The target is the bacterial co-chaperonin GroES.

Target sequence: MKRVLPLEDRVLVKIVKEEEKTPSGIILPDVAKEKPQIAEVIEVGDDETIKVKKGDKIIFAKYSGTEIKIDGEDYLILSKADILAKIEE

Starting minibinder: SMWKKEVLKEFYKLKDKVLSLALEVGNEEDIKIVEEFFEMQEKHLERVNSQKISEKNREKLFREILKDTAEVAEKMIKFFEEKLKEMQ

Predicted starting complex, target first:
Amino acid sequence: MKRVLPLEDRVLVKIVKEEEKTPSGIILPDVAKEKPQIAEVIEVGDDETIKVKKGDKIIFAKYSGTEIKIDGEDYLILSKADILAKIEE
Amino acid sequence: SMWKKEVLKEFYKLKDKVLSLALEVGNEEDIKIVEEFFEMQEKHLERVNSQKISEKNREKLFREILKDTAEVAEKMIKFFEEKLKEMQ
Repeated sequence: MKRVLPLEDRVLVKIVKEEEKTPSGIILPDVAKEKPQIAEVIEVGDDETIKVKKGDKIIFAKYSGTEIKIDGEDYLILSKADILAKIEE
Repeated sequence: SMWKKEVLKEFYKLKDKVLSLALEVGNEEDIKIVEEFFEMQEKHLERVNSQKISEKNREKLFREILKDTAEVAEKMIKFFEEKLKEMQ
């Protein structure tokens, strides 16, 4: 398996698919609401200002980053600036 | 470029369709929600257009925005068409 190591302030993540409950009806404000995207951090770059580490769950800016395939699986390379929050459980 | 014009054409076709139905129903709160949704999606297009990324990635993100917009627009169209039936 190839190991892709992001450079500088970048992180390699895998998007976490959330299960969506099927809407019971069409409620316009709910339909129009933007849903945040969640990912798991796979690898981190070497910039000391990065605040996330391998295994962290994060919320990131929609329509950000660059998709990459590694051995047939989809990953995303984000910059630090695209990370909005860590999720702690 | 050709793909960008194609995507934008489809995007604004969706916007015009939804807004036309919303205006026909005439509920001001609904019209505002539609306008704000498309304004949000237009901001996504604008941001992606200015990102320092490859044109291949830019096209992919534009098409993703269009796909997501179309899914929401389809639901909005259904909502407004039901309201128009009730107004007969």

All structures and effects described here come from computer prediction, and none has been confirmed by experiment.

Trial 1 makes the swaps V48R and F79I in the starting binder, and predicted affinity is about unchanged. On helix 2, R48 hydrogen bonds to the backbone of target K62 and Y63, but the binder's R47 gives up those same bonds, so one arginine seems simply to replace the other. On helix 3, I79 keeps the phenylalanine's contacts with target I26 and L28 and adds I27. The starting design remains the template, meaning the best design so far, on which each trial is built.

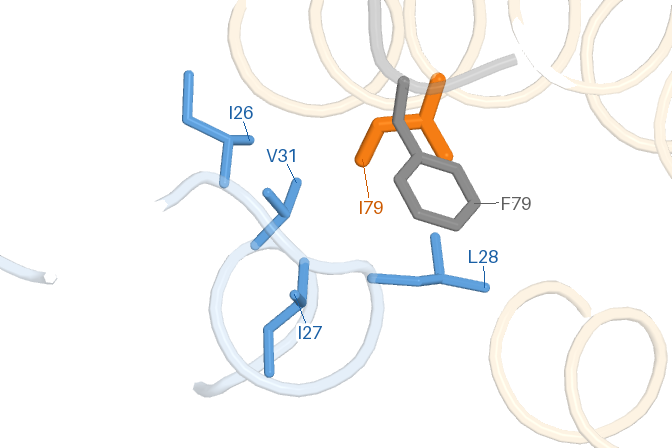
F79I near target I26, I27, L28 and V31, with the old side chain in gray, the new one in orange and target residues in blue. Throughout, dashed lines are the polar contacts of just the one model drawn; only those that persist from model to model count as bonds in the text.

Trial 2 combines V48I with F79I, again with no real change in predicted binding. I48 rests against target Y63, which valine only grazed. I79 meets target I27 and L28, while both it and the binder's K78 lose I26. Small hydrophobic gains and losses may be cancelling out.

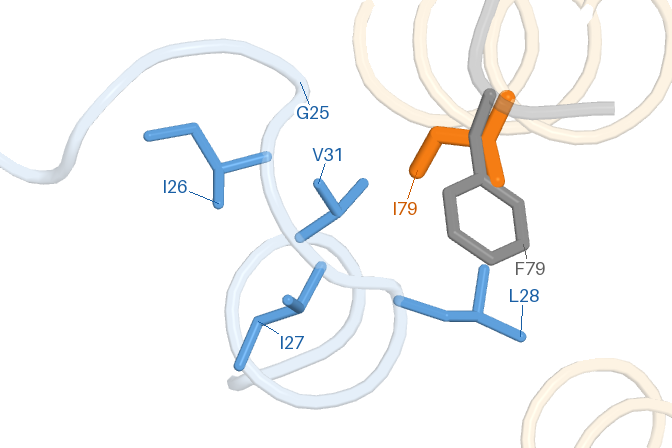
F79I beside target I26, I27, L28 and V31.

In trial 3, Q51A with F79L is predicted to diminish binding. Q51, in the loop between binder helices 2 and 3, lightly touches target Y63 and S64, and alanine loses even that. L79 lets go of target I26 and only brushes L28. Both ends of the interface thin out, so either swap could be responsible.

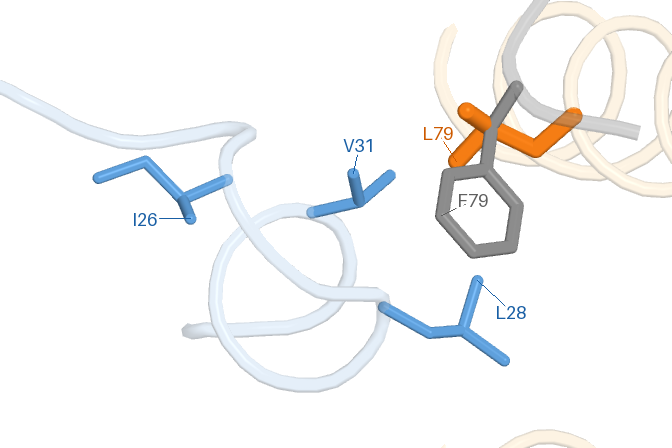
F79L with target I26, L28 and V31.

Trial 4 brings D68Y and K75R to helix 3, and predicted affinity decreases sharply. D68 hydrogen bonds to target Y63, whereas the bulky tyrosine lies against target E34 instead. The binder's R47 and E64 also lose contacts with Y63, although Q41 and Q51 find new hydrogen bonds. R75 touches target V31 just as lysine did, which makes the disturbance around Y63 the likelier cause.

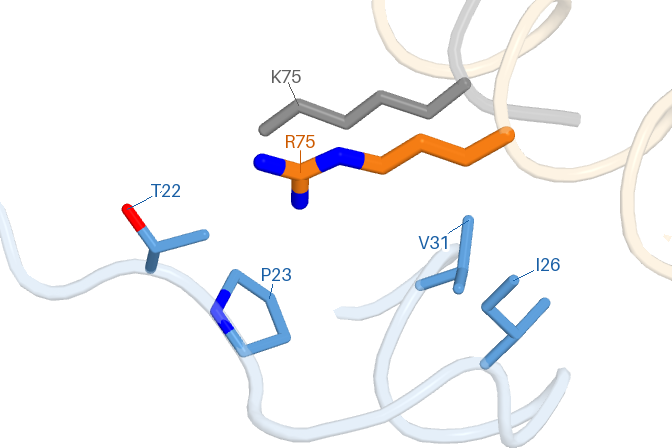
K75R near target T22, P23, I26 and V31.

Predicted affinity decreases in trial 5, with H44N and F80M. H44, on helix 2, hydrogen bonds to target E34 while leaning on Y63, and the shorter asparagine keeps only the Y63 contact. M80 has a weaker hold on target L28 than the phenylalanine had. New hydrogen bonds from binder R47, Q51 and N57 apparently do not compensate.

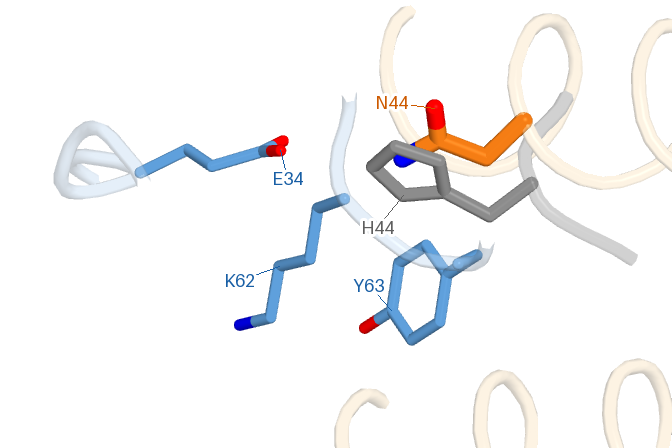
H44N among target E34, K62 and Y63.

Trial 6 pairs D30N with M76Y and is predicted to diminish binding greatly. In the template, both binder residues touch target L28, and M76 also reaches A32. The variant cannot be placed on the target reliably, so there are no new contacts to read. A rigid ring with a polar tip may fit poorly where flexible methionine sat, but that is a guess.

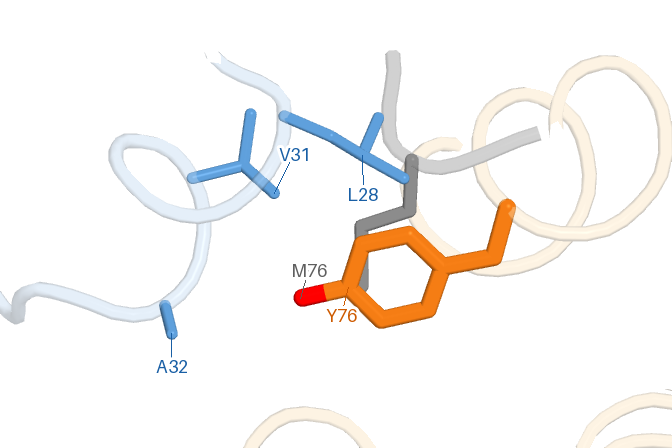
M76Y alongside target L28, V31 and A32.

With E64D and F80M, trial 7 leaves predicted affinity about level. D64 still touches target Y63, though its negative charge sits near target E67, and M80 stays against target L28. Since methionine is tolerated at 80 here, H44N becomes the stronger suspect for the loss in trial 5.

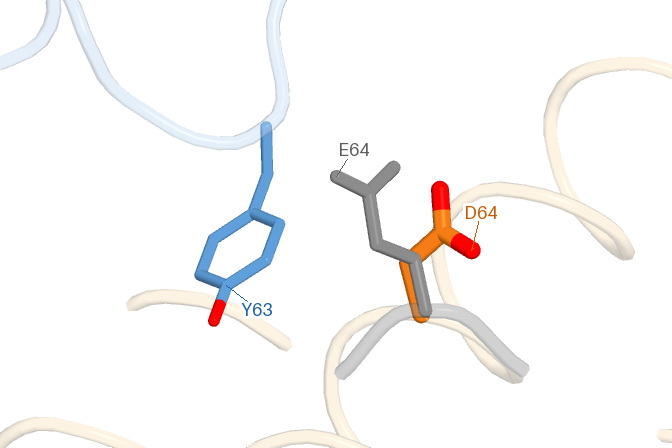
E64D next to target Y63.

M40Y and L61D, in trial 8, are predicted to diminish binding. M40 on helix 2 lies along target E34, and L61 on helix 3 lies against target Y63, but both replacements make only glancing contact. Aspartate is short and charged, a poor substitute for leucine beside an aromatic ring, though the tyrosine may share the blame.

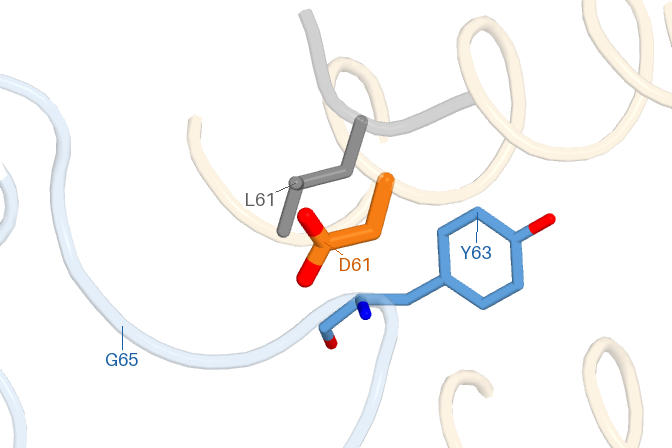
L61D with target Y63 and G65.

Trial 9 tries R47V and L61I, and predicted affinity decreases steeply. No dependable bound arrangement emerges. Valine's side chain cannot make the hydrogen bonds that R47 donates to the backbone of target K62 and Y63, and unlike in trial 1, no neighbouring arginine can take over. Isoleucine's different branching may also alter the fit against Y63.

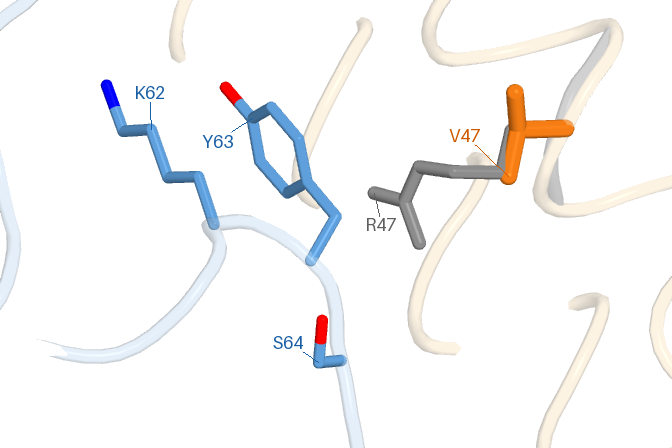
R47V near target K62, Y63 and S64, with the variant laid onto the earlier design's pose.

Trial 10 puts N57Q and L61Y into helix 3, a pair predicted to boost binding. N57 hardly reached target T66, but the longer glutamine lies along the strand residues T66 and E67 and hydrogen bonds to the E67 backbone. Y61 keeps leucine's contact with target Y63, extends over S64 and G65, and hydrogen bonds to their backbone.

The binder's Q51 also settles in, bonding to the backbone of target Y63 and G65, while R47 loses its bond to Y63. This stretch of the target seems to offer exposed backbone to side chains with enough reach and a polar tip. Neither swap is tested alone, and both are carried into the new template.

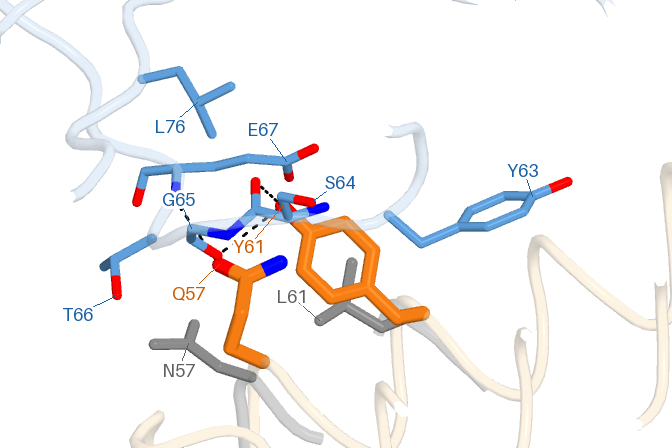
L61Y and N57Q along target Y63, S64, G65, T66 and E67.

In trial 11, H44R with Q57R is predicted to diminish binding severely. The complex is too uncertain to interpret. Both swaps replace binder hydrogen bonders, H44 to target E34 and Q57 to the backbone of target E67. Arginine might look attractive near these glutamates, but charge matching evidently is not enough here, perhaps because the side chain is too long.

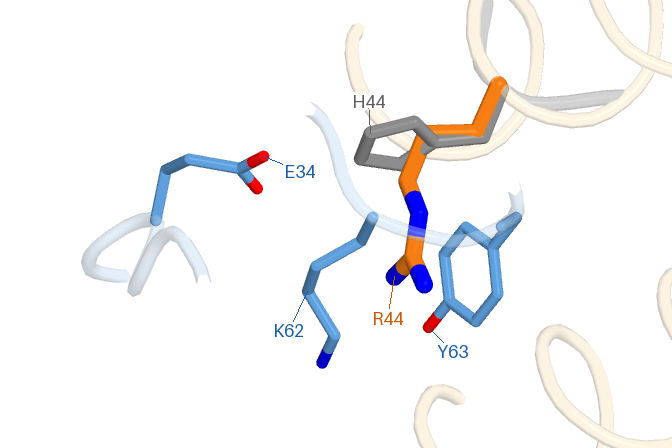
H44R near target E34, K62 and Y63, with the variant superposed on the earlier design's pose.

Trial 12 introduces K60P and F79L, and the decrease in predicted affinity is large. Proline removes the salt bridge from binder K60 to target E67 and makes no lasting contact of its own. It also tends to distort helices, which may be why the nearby binder Q51 loses its hold on target Y63 through G65. L79 retains target I26 and L28, so suspicion falls mainly on the proline.

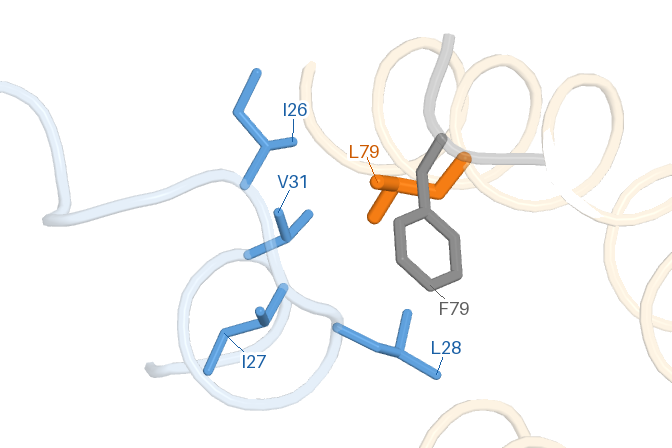
F79L beside target I26, I27, L28 and V31.

Predicted affinity decreases strongly with I65Y and F80Y in trial 13. Y65 still meets target Y63 and Y80 still meets target L28, while binder E64 loses Y63 and F79 loses I26. These modest changes do not explain so large a drop. Crowding or a buried hydroxyl is possible.

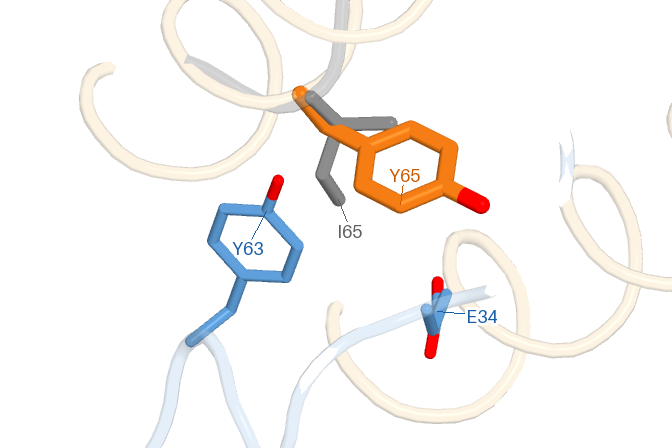
I65Y with target E34 and Y63.

Trial 14 makes the swaps M40R and V72K, and predicted affinity increases. R40 lies along target E34 as methionine did, but adds a salt bridge to it and a hydrogen bond to the backbone of target A32. K72 reaches target V31, which valine scarcely touched, presumably using the hydrocarbon part of its long side chain. The gain comes even though binder D68 loses a salt bridge to target K62 and its hydrogen bond to Y63. The credit cannot be divided, and both swaps join the template.

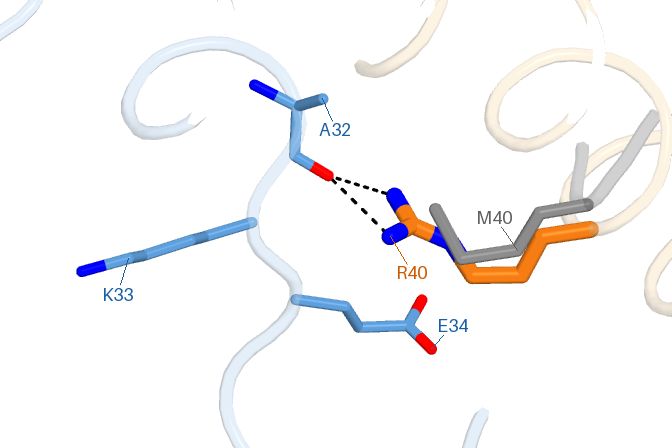
M40R next to target A32, K33 and E34.

K72Q and M76F, in trial 15, are predicted to diminish binding. Q72 maintains contact with target V31. However, M76 spans L28, V31 and A32 on the target's short helix, and phenylalanine keeps only L28. Binder F37, K75 and F80 lose their contacts with that helix too, as if the ring props the surfaces apart. This fits the idea from trial 6 that position 76 is ill suited to aromatics.

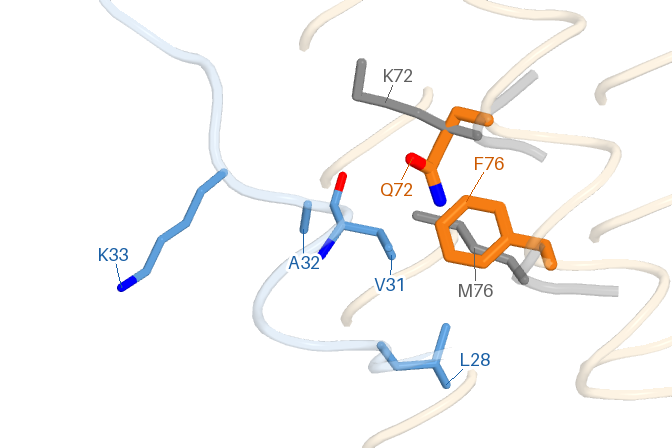
M76F and K72Q facing target L28, V31, A32 and K33.

Trial 16 tests Q51L with E64V, and predicted affinity decreases a great deal. Leucine cannot reproduce Q51's hydrogen bonds to the backbone of target Y63 and G65, and it falls out of contact. Binder I53 and Q57 also slip from target G65 and T66. V64 touches target Y63 and removes a negative charge near E67, which looks helpful, so the loop swap is the more plausible problem.

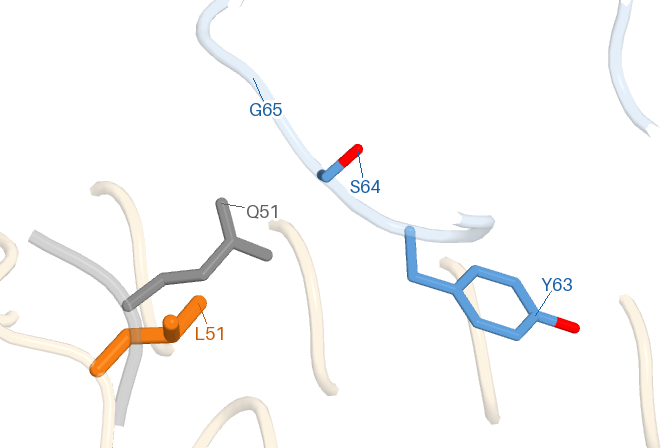
Q51L near target Y63, S64 and G65.

In trial 17, Q51I and F79I are predicted to diminish binding. I51 loses the glutamine's backbone hydrogen bonds and only skims target Y63, while binder I53 and Y61 come away from target G65. I79 shifts from target L28 to I26 and I27. F79I appeared in two neutral trials on the starting design, so the evidence again points toward the loss of Q51.

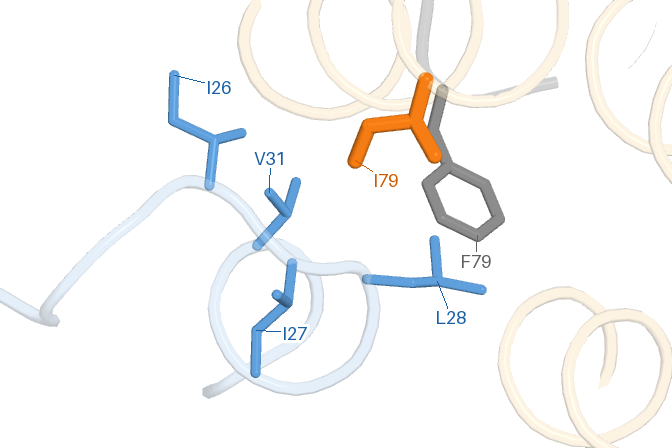
F79I among target I26, I27, L28 and V31.

Trial 18 applies F37Y and H44F to helix 2, and predicted affinity decreases. Y37 keeps the contact with target A32. F44 touches target E34, K62 and Y63 but cannot hydrogen bond to E34 as histidine does. Broader contact may not repay that bond, although the new hydroxyl at 37 could also carry a cost.

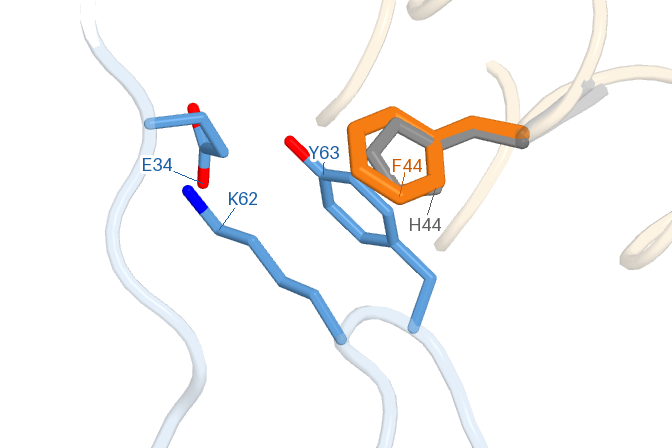
H44F with target E34, K62 and Y63.

The best design overall is the template from trial 14, carrying M40R, N57Q, L61Y and V72K. Its modelled interface is confident, and its predicted binding is far better than that of the start.

Final sequence: SMWKKEVLKEFYKLKDKVLSLALEVGNEEDIKIVEEFFERQEKHLERVNSQKISEKQREKYFREILKDTAEKAEKMIKFFEEKLKEMQ

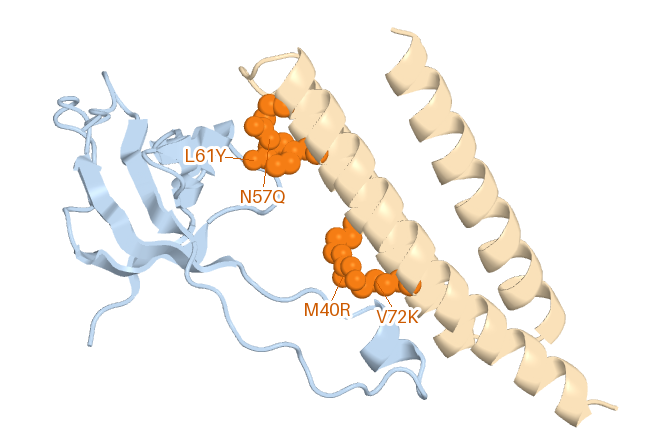
The whole final complex, with the target in pale blue, the binder in pale orange and the side chains that differ from the start as orange spheres.

The predictions favor a binder that covers the target's L28 to A32 helix with mostly nonpolar surface. Binder I33, F37, M76, F79 and F80 provide this, with K72 and K75 lying against target V31. Flexible methionine looks best at 76, while isoleucine at 79 and methionine at 80 can be tolerated. At target E34, the preferred partners are arginine at binder position 40 for a salt bridge and histidine at 44 for a hydrogen bond.

Along target K62 to E67, the predictions favor side chains that can hydrogen bond to backbone: arginine at binder position 47, glutamine at 51 and 57, and tyrosine at 61. Binder I65 supports target Y63, and K60 pairs with target E67.

Because every swap comes with a partner, the cautions are inferences. The predictions argue against nonpolar residues at binder positions 47 and 51, replacing H44, proline at 60, aspartate at 61, aromatics at 76, and tyrosine at 65, 68 or 80.